# Fitting an antibody to an acidic patch on alkyl hydroperoxide reductase

How does a binder cover oily side chains when negative charges lie right beside them? This site on bacterial alkyl hydroperoxide reductase mixes the two along short stretches of helix and loop. Hydrophobic groups favor burial, while carboxylates and exposed backbone need polar partners to replace any water they lose.

Target sequence: MKLTLQLAAVYNLIWGAWVVLFPNHFFELVGMEPLNHPMVWQGMGMVIGVYGLGYWWASYNPLKHWPIVAVGFLGKIFGPIGFLFNYLQDIVPFEFIYTLVTNDFIWWIPFFLILKKVHTDYKWQLR

Starting antibody Fv, with chains VH and VL: VH: EVQLVQSGAEVKKPGSSVKVSCKASGGTFSDYTISWVRQAPGQGLEWMGVIRPLYGTTNYAQKFQGRVTITADESTSTAYMELSSLRSEDTAVYYCARADYLYATYGALEYWGQGTLVTVSS VL: NFMLTQPHSVSESPGKTVTISCTRSSGKIANNYVQWYQQRPGSAPTTVIYDNSKRPSGVPDRFSGSIDSSSNSASLTISGLKTEDEADYYCQSGSYTRRIMVFGGGTKLTVL

A model of the two together, with the target as the first chain:
């Protein structure tokens, strides 16, 4: 549990920093035109990067801090749903999936296992 | 600064093939995409396909799938379009055109070559 | 795949304003950027509008582009018409999922 959240924290910080510092690089990779308003993409990078600190702090007591893990897991589920919706409407290219693999898909099983232990061993306590 | 210079006009017989070159200057060749667009006499523009030189990937319009091959040689900064099994209706001016950015694969074509007339006659 | 439909020709007097339409047959026009090209006889096309409404450097501000989601169309508007604007105009858009680029049929602009 601790290692999973610490790895997720480092990934989010690095990914967030990459987006904030180099807002056009992702769009170059996937074959999209750059955003008219790159500060929106940079804002997303900042939010995701800062949430990495949440994972880091939660790593020291994942059961107690389960809301941080649960909200993060929901984001990792809704991200691919949002991609599918936009891809089917021809808004984004298929290559947009590259960020979903590393941001979301590889974390599903580890995060689910943490939340399963929250269910069995902590019973979703808020204290 | 950016130029696309195409090979000269060609006259071909039906059933043969033609290979048109497009030499790019200015900028880094792998930083953008090259599309091929043709225009038959008195007709509109018709997209044939695109290459992304950085990845070597191509996409072709369905009408030309199986007859067109688009390639690129980064060492000479040159793209090529080869059209096989030529017919008289393939008589057209063939343009290469460059997207402004690497990621504008199906978007704006900012720079155009001068065009290459290909005449298919018996 | 989809089509972009333009009027075959339009005409107007110098100093007046003309609008050329470009209607998309399937899929939403607002979901993919629209470009406009000008082509004079014997010349390669040049871009006059890209990304729906942006002008390249050197294109006068009397050229403008817009999108109308309700009619699923794009428009090129040329104000203060000059005789040098007499040319063929093409709209263009694309599709990520179909991996294609599509041109409209073209519109011949005559300045009387």
């Amino acid at each position: 549990m601790k290692l999973t959240l610490q790895l997720a924290a480092v990934y989010n910080l690095i990914w967030g920093a990459w987006v904030v510092l180099f807002p056009n690089h992702f769009f170059e990779l996937v074959g999209m035109e750059p955003l008219n308003h790159p500060m929106v993409w940079q804002g997303m990078g900042m939010v995701i990067g800062v949430y990495g600190l949440g994972y880091w702090w939660a790593s020291y007591n994942p059961l107690k801090h389960w809301p941080i893990v649960a909200v993060g897991f929901l984001g990792k589920i809704f991200g691919p749903i949002g991609f599918l919706f936009n891809y089917l409407q021809d808004i984004v290219p298929f290559e947009f999936i590259y960020t979903l693999v590393t941001n979301d898909f590889i974390w599903w099983i580890p995060f689910f296992l943490i939340l399963k232990k929250v269910h069995t061993d902590y019973k979703w306590q808020l204290r | 600064e950016v130029q696309l210079v195409q090979s000269g006009a060609e006259v071909k017989k039906p059933g043969s093939s033609v290979k048109v070159s497009c030499k790019a200057s200015g900028g880094t060749f792998s930083d953008y995409t090259i599309s091929w667009v043709r225009q038959a006499p008195g007709q509109g523009l018709e997209w044939m396909g695109v290459i992304r030189p950085l990845y070597g990937t191509t996409n072709y319009a369905q009408k030309f799938q199986g007859r067109v091959t688009i390639t690129a040689d980064e060492s000479t900064s040159t793209a090529y379009m080869e059209l096989s099994s030529l017919r008289s209706e393939d008589t057209a001016v063939y343009y290469c055109a460059r997207a402004d950015y690497l990621y504008a694969t199906y978007g704006a074509l900012e720079y155009w070559g001068q065009g290459t007339l290909v005449t298919v006659s018996s | 795949n989809f089509m972009l439909t333009q009027p075959h020709s339009v005409s107007e007097s110098p100093g007046k304003t003309v609008t050329i339409s470009c209607t998309r047959s399937s899929g939403k026009i607002a979901n993919n950027y629209v470009q406009w090209y000008q082509q004079r006889p014997g010349s390669a096309p040049t871009t006059v509008i890209y990304d729906n409404s942006k002008r390249p450097s050197g294109v006068p501000d009397r050229f403008s582009g817009s999108i109308d989601s309700s009619s699923n169309s794009a428009s090129l508007t040329i104000s203060g018409l000059k005789t040098e604007d007499e040319a063929d105009y093409y709209c263009q858009s694309g599709s990520y999922t179909r991996r294609i680029m599509v041109f409209g049929g073209g519109t011949k602009l005559t300045v009387l």

All structures and binding effects here are computed, not measured, and may be mistaken. Binder residues are labelled VH or VL, and numbering runs sequentially along each chain. Each mutant is made from the best design so far, called the template, and compared with it.

## VH Y55I

VH Y55, in CDR-H2, only grazes target L29. True or false: replacing it with isoleucine would impair recognition?

Prediction: False; recognition is expected to stay steady. The mutant has no reliable pose, but the tyrosine seems to have little contact to lose. The template is unchanged.

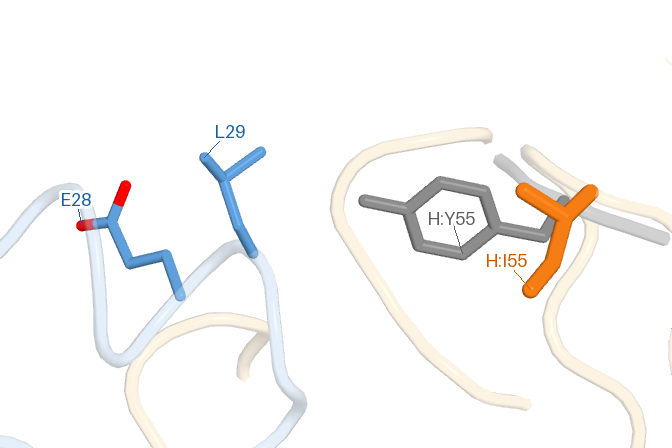
VH Y55I near target E28 and L29, with the old side chain gray, the new one orange and target residues blue. Only one of the repeated predictions is pictured each time, with dashes for its possible hydrogen bonds; the text counts only contacts that most of the models share.

## VL Y96F

VL Y96, in CDR-L3, lies against target M32, I91, V92 and P93, and its backbone hydrogen-bonds to D90. Would phenylalanine strengthen the grip?

Prediction: No, it weakens the modelled grip. Only a hydroxyl is removed, which suggests that this group matters, but without a dependable pose the contacts cannot say why. Tyrosine stays.

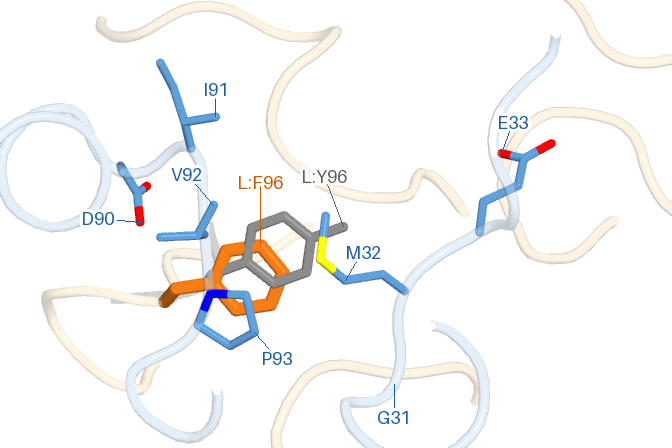
VL Y96F with target G31 to E33 and D90 to P93.

## VL R99H

VL R99, in CDR-L3, forms a salt bridge with target E95. With histidine here, does the antibody bind more or less avidly?

Prediction: Less avidly, it seems. The new contacts are uncertain, but histidine is shorter and mostly neutral, so it probably cannot replace the charge pair. Arginine is kept.

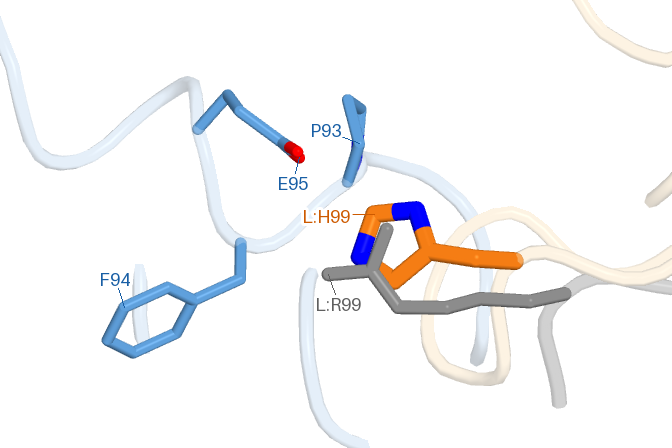
VL R99H beside target P93, F94 and E95.

## VL K54L

VL K54, in CDR-L2, hydrogen-bonds to target N36. Is the leucine mutant predicted to bind more strongly?

Prediction: No, it appears comparable. Leucine finds no lasting contact, so the lost bond seems to be worth little, perhaps because water serves equally well as a partner. The template keeps lysine.

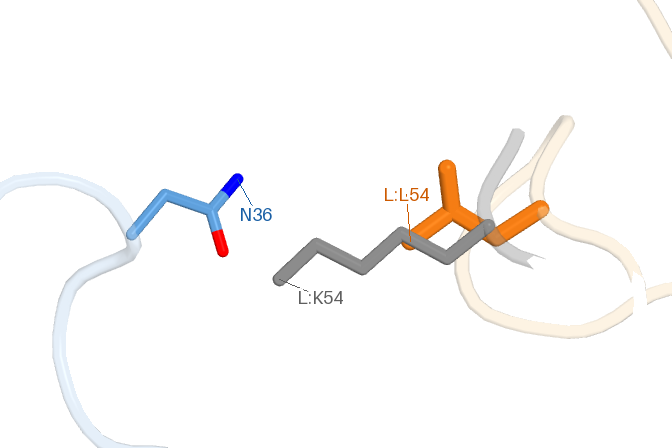
VL K54L near target N36.

## VL T97R

VL T97, in CDR-L3, rests against target Y87 and D90, with a hydrogen bond from its backbone to D90. Should you expect arginine to boost binding?

Prediction: Yes, a boost is likely. Arginine keeps the Y87 contact and the bond to D90, and adds a hydrogen bond to the backbone of target L88. Its long, positive side chain plausibly suits the end of this helix, where carbonyl oxygens lack helical partners. VL T97R joins the template.

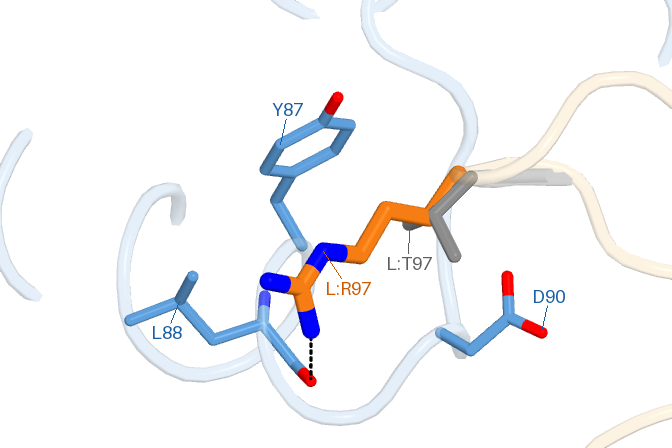
VL T97R with target Y87, L88 and D90.

## VL R97F

VL R97 now touches target Y87 and hydrogen-bonds with L88 and D90. True or false: phenylalanine would impair recognition?

Prediction: True, and the computed loss is large. No trustworthy pose emerges. A phenyl ring cannot donate the bond to target L88, and its rigid bulk may fit poorly where threonine and arginine are both accommodated. Arginine stays.

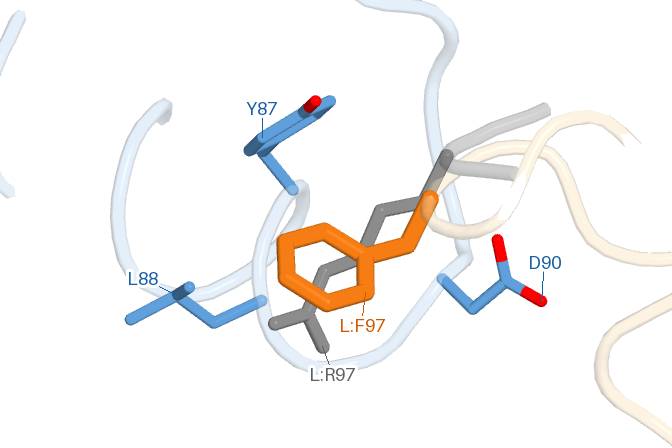
VL R97F with target Y87, L88 and D90.

## VH Y55L

VH Y55 still just brushes target L29. Would leucine strengthen the grip?

Prediction: No, modelled binding stays roughly where it is. Leucine makes no consistent contact, and VH Y103 loses its packing against target P34 at no apparent cost. Position 55 again looks peripheral, and the template is unchanged.

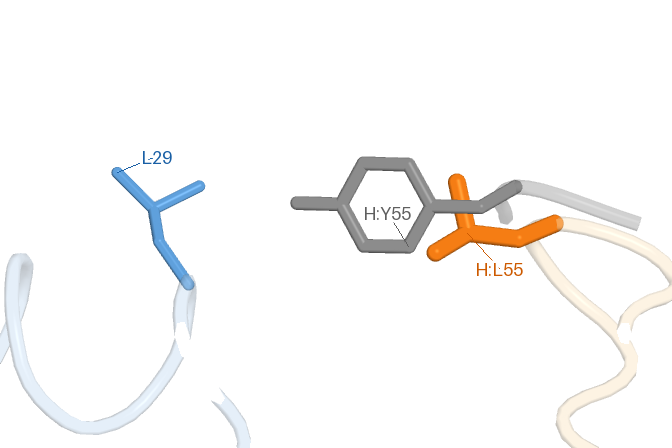
VH Y55L near target L29.

## VH Y103G

VH Y103, in CDR-H3, touches target E28, G31, M32, E33 and P34, and shares a backbone-to-backbone hydrogen bond with M32. With glycine here, does the antibody bind more or less avidly?

Prediction: More avidly, it seems. Glycine merely skims target E33, but contacts form elsewhere. VH R52 hydrogen-bonds to the backbone of target E28, VH Y55 settles against L29, and VH L102 meets P34. Removing the ring, or freeing the backbone, may let the surrounding residues sit better. VH Y103G is carried forward.

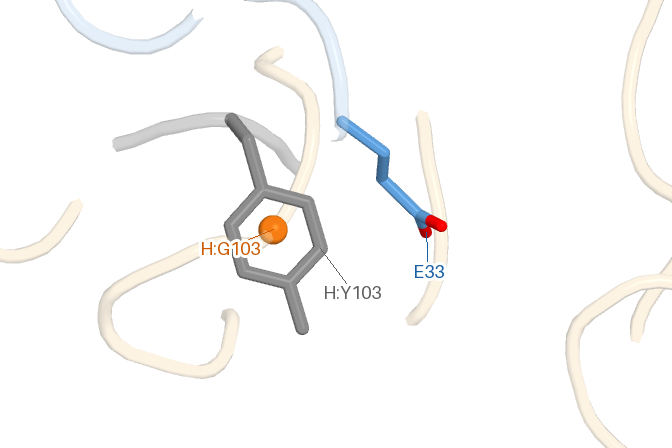
VH Y103G near target E33, with the old binder laid onto the new pose.

## VH A104P

VH A104, next along CDR-H3, sits against target M32. Is the proline mutant predicted to bind more strongly?

Prediction: No, it appears to bind more weakly. Proline scarcely reaches target G31. Although VL Y96 gains packing against target D90, the contacts just acquired by VH R52, Y55 and L102 disappear. Proline restricts the backbone and may prevent the loop shape that supports them. Alanine stays.

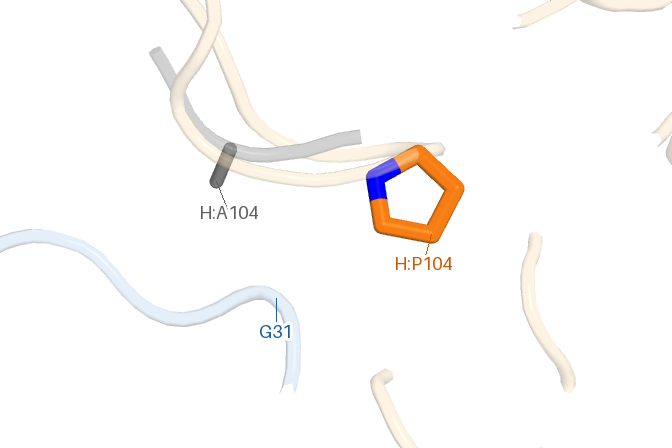
VH A104P near target G31, with the old binder laid onto the new pose.

## VH Y55F

VH Y55 now leans against target L29. Should you expect phenylalanine to boost binding?

Prediction: No, expect no change. Phenylalanine makes the same contact, so the hydroxyl seems dispensable, in keeping with this position's earlier tolerance of isoleucine and leucine. The template retains tyrosine.

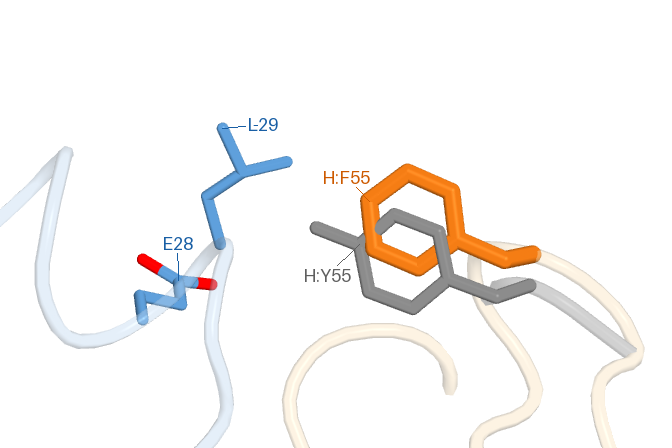
VH Y55F beside target E28 and L29.

## VL Y96S

VL Y96 still spans target M32, I91, V92 and P93, with its backbone bonded to D90. True or false: serine would impair recognition?

Prediction: True; predicted recognition falls sharply. Serine keeps the backbone bond but packs only against target V92, and VH Y55, L102 and A104 lose their packing too. New contacts appear between VH Y101 and target E33, VL N32 and target D90, and VL R99 and the backbone of target V30. They apparently cannot replace a ring that bridges both target loops. Tyrosine is kept.

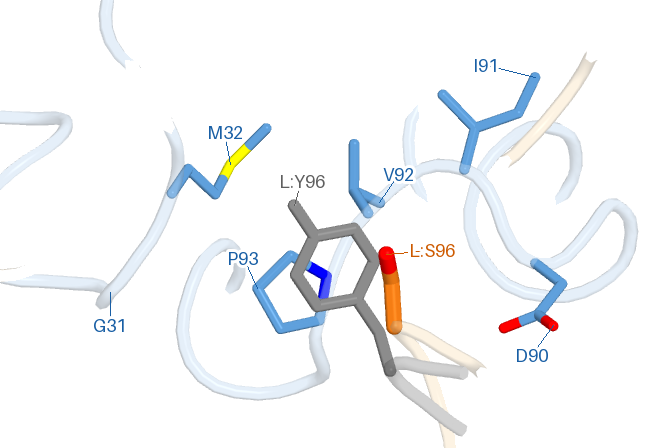
VL Y96S with target G31, M32 and D90 to P93.

## VH L102P

VH L102, in CDR-H3, contacts target P34. Would proline strengthen the grip?

Prediction: Yes, it strengthens modelled binding. Proline lies against target E28, VH Y101 gains packing against E33 and P34, and VL Y96 hydrogen-bonds to E33. VL D51 no longer crowds the like charge of target E33, though VH Y55 and A104 lose packing. Proline may hold the loop in a useful shape here, unlike at VH 104. VH L102P enters the template.

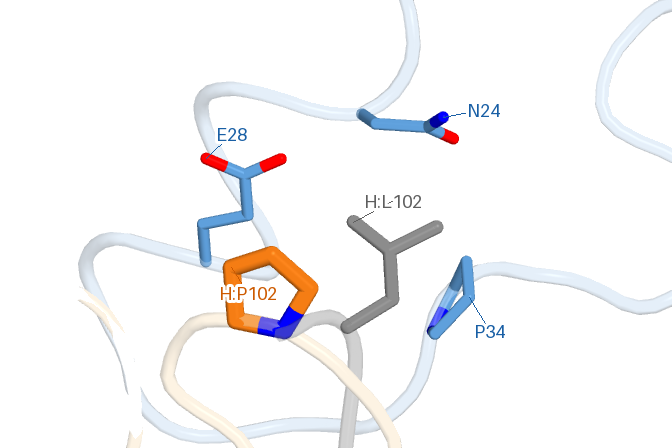
VH L102P with target N24, E28 and P34.

## VL S95T

VL S95, in CDR-L3, hydrogen-bonds to target D90. With threonine here, does the antibody bind more or less avidly?

Prediction: Less avidly, it seems. The bond survives, but target E33 loses its contacts with VH Y101 and VL Y96 and lies close to the negative VH D100 and VL D51. The added methyl may nudge the interface out of alignment. Serine stays.

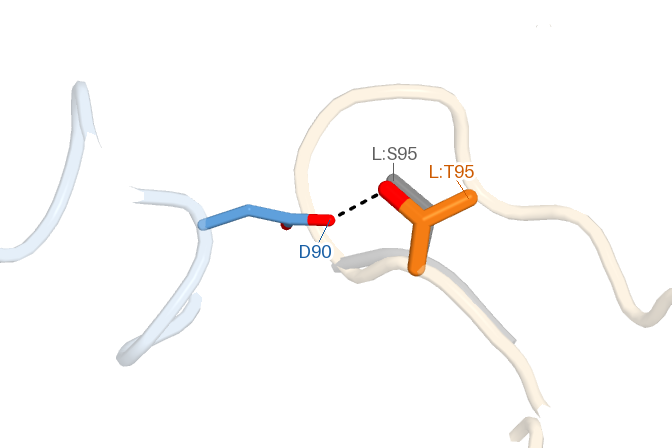
VL S95T beside target D90.

## VH Y101H

VH Y101, in CDR-H3, covers target E33 and P34. Is the histidine mutant predicted to bind more strongly?

Prediction: No, it appears comparable. Histidine retains only the P34 contact. Target E33 trades its bond with VL Y96 for one with the backbone of VH A108, and sits near VH D100 and VL D51. Gains and losses may roughly cancel. The template is unchanged.

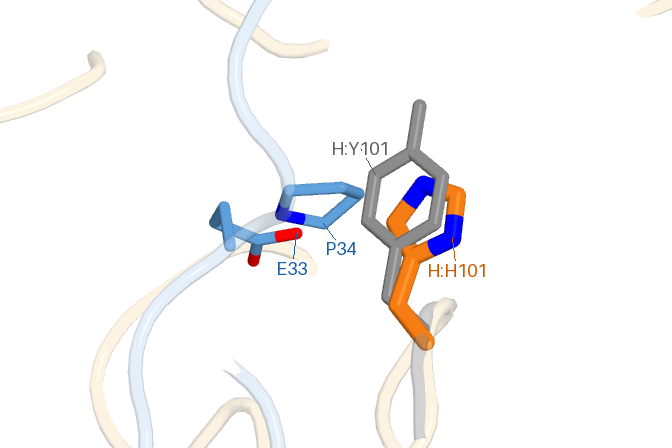
VH Y101H with target E33 and P34.

## VL G94H

VL G94, in CDR-L3, makes only glancing contact with target D90. Should you expect histidine to boost binding?

Prediction: Yes, a boost is likely, though the contacts do not explain it. Histidine also hardly reaches D90, while target E33 loses its bond with VL Y96 and lies near VH D100 and VL D51. The side chain might support the binder's own loop, but that is conjecture. VL G94H is carried forward.

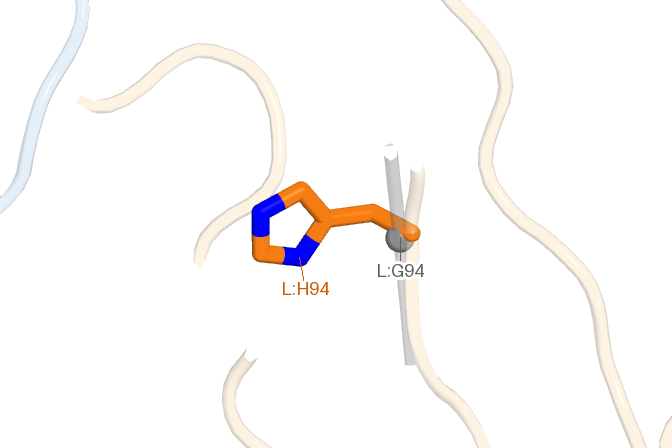
VL G94H, with no target residue close enough to be drawn.

## VL Y96G

VL Y96 keeps its contacts with target M32, I91, V92 and P93 and its backbone bond to D90. True or false: glycine would impair recognition?

Prediction: True; recognition is expected to suffer greatly. The mutant cannot be placed with confidence. As with serine, losing the ring probably leaves the hydrophobic patch uncovered, and glycine may also loosen the loop. Tyrosine stays.

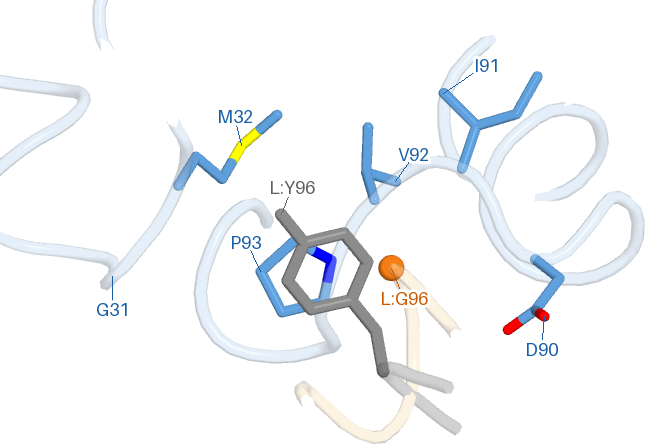
VL Y96G with target G31, M32 and D90 to P93.

## The resulting design

The best design combines VH L102P and Y103G with VL G94H and T97R. It is predicted to bind far better than the starting antibody, and its interface is modelled with confidence.

Final sequence: VH: EVQLVQSGAEVKKPGSSVKVSCKASGGTFSDYTISWVRQAPGQGLEWMGVIRPLYGTTNYAQKFQGRVTITADESTSTAYMELSSLRSEDTAVYYCARADYPGATYGALEYWGQGTLVTVSS VL: NFMLTQPHSVSESPGKTVTISCTRSSGKIANNYVQWYQQRPGSAPTTVIYDNSKRPSGVPDRFSGSIDSSSNSASLTISGLKTEDEADYYCQSHSYRRRIMVFGGGTKLTVL

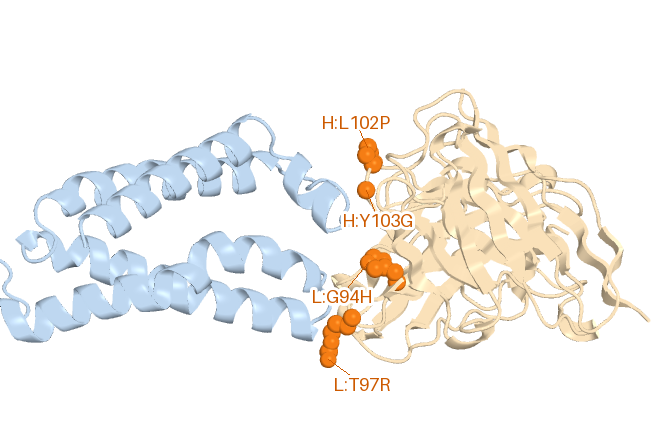
The whole final complex, with the target pale blue, the binder pale orange and side chains that differ from the start as orange spheres.

## What this target wants from a binder

The predictions favor an interface carried by CDR-L3, with tyrosine at VL 96 spanning target M32 and I91 to P93. Phenylalanine falls short there, and serine and glycine fall far short. Polar partners surround that ring: arginine at VL 97 for the backbone of target L88, arginine at VL 99 for E95, and a small serine at VL 95 for D90. VL R24 also pairs with target D90, though its contribution is untested. Histidine is preferred to glycine at VL 94 for reasons that remain unclear.

In CDR-H3, shape seems to count for more than side-chain size. The favored run is proline, glycine and alanine at VH 102 to 104, facing target E28 to P34. VH 55, VH 101 and VL 54 tolerate the substitutions tried without benefiting. VH D100 and VL D51 remain near target E33, so some closeness of like charges appears bearable.

The predictions argue against trimming VL Y96, exchanging the CDR-L3 arginines for rings, enlarging VL S95 to threonine or placing proline at VH 104.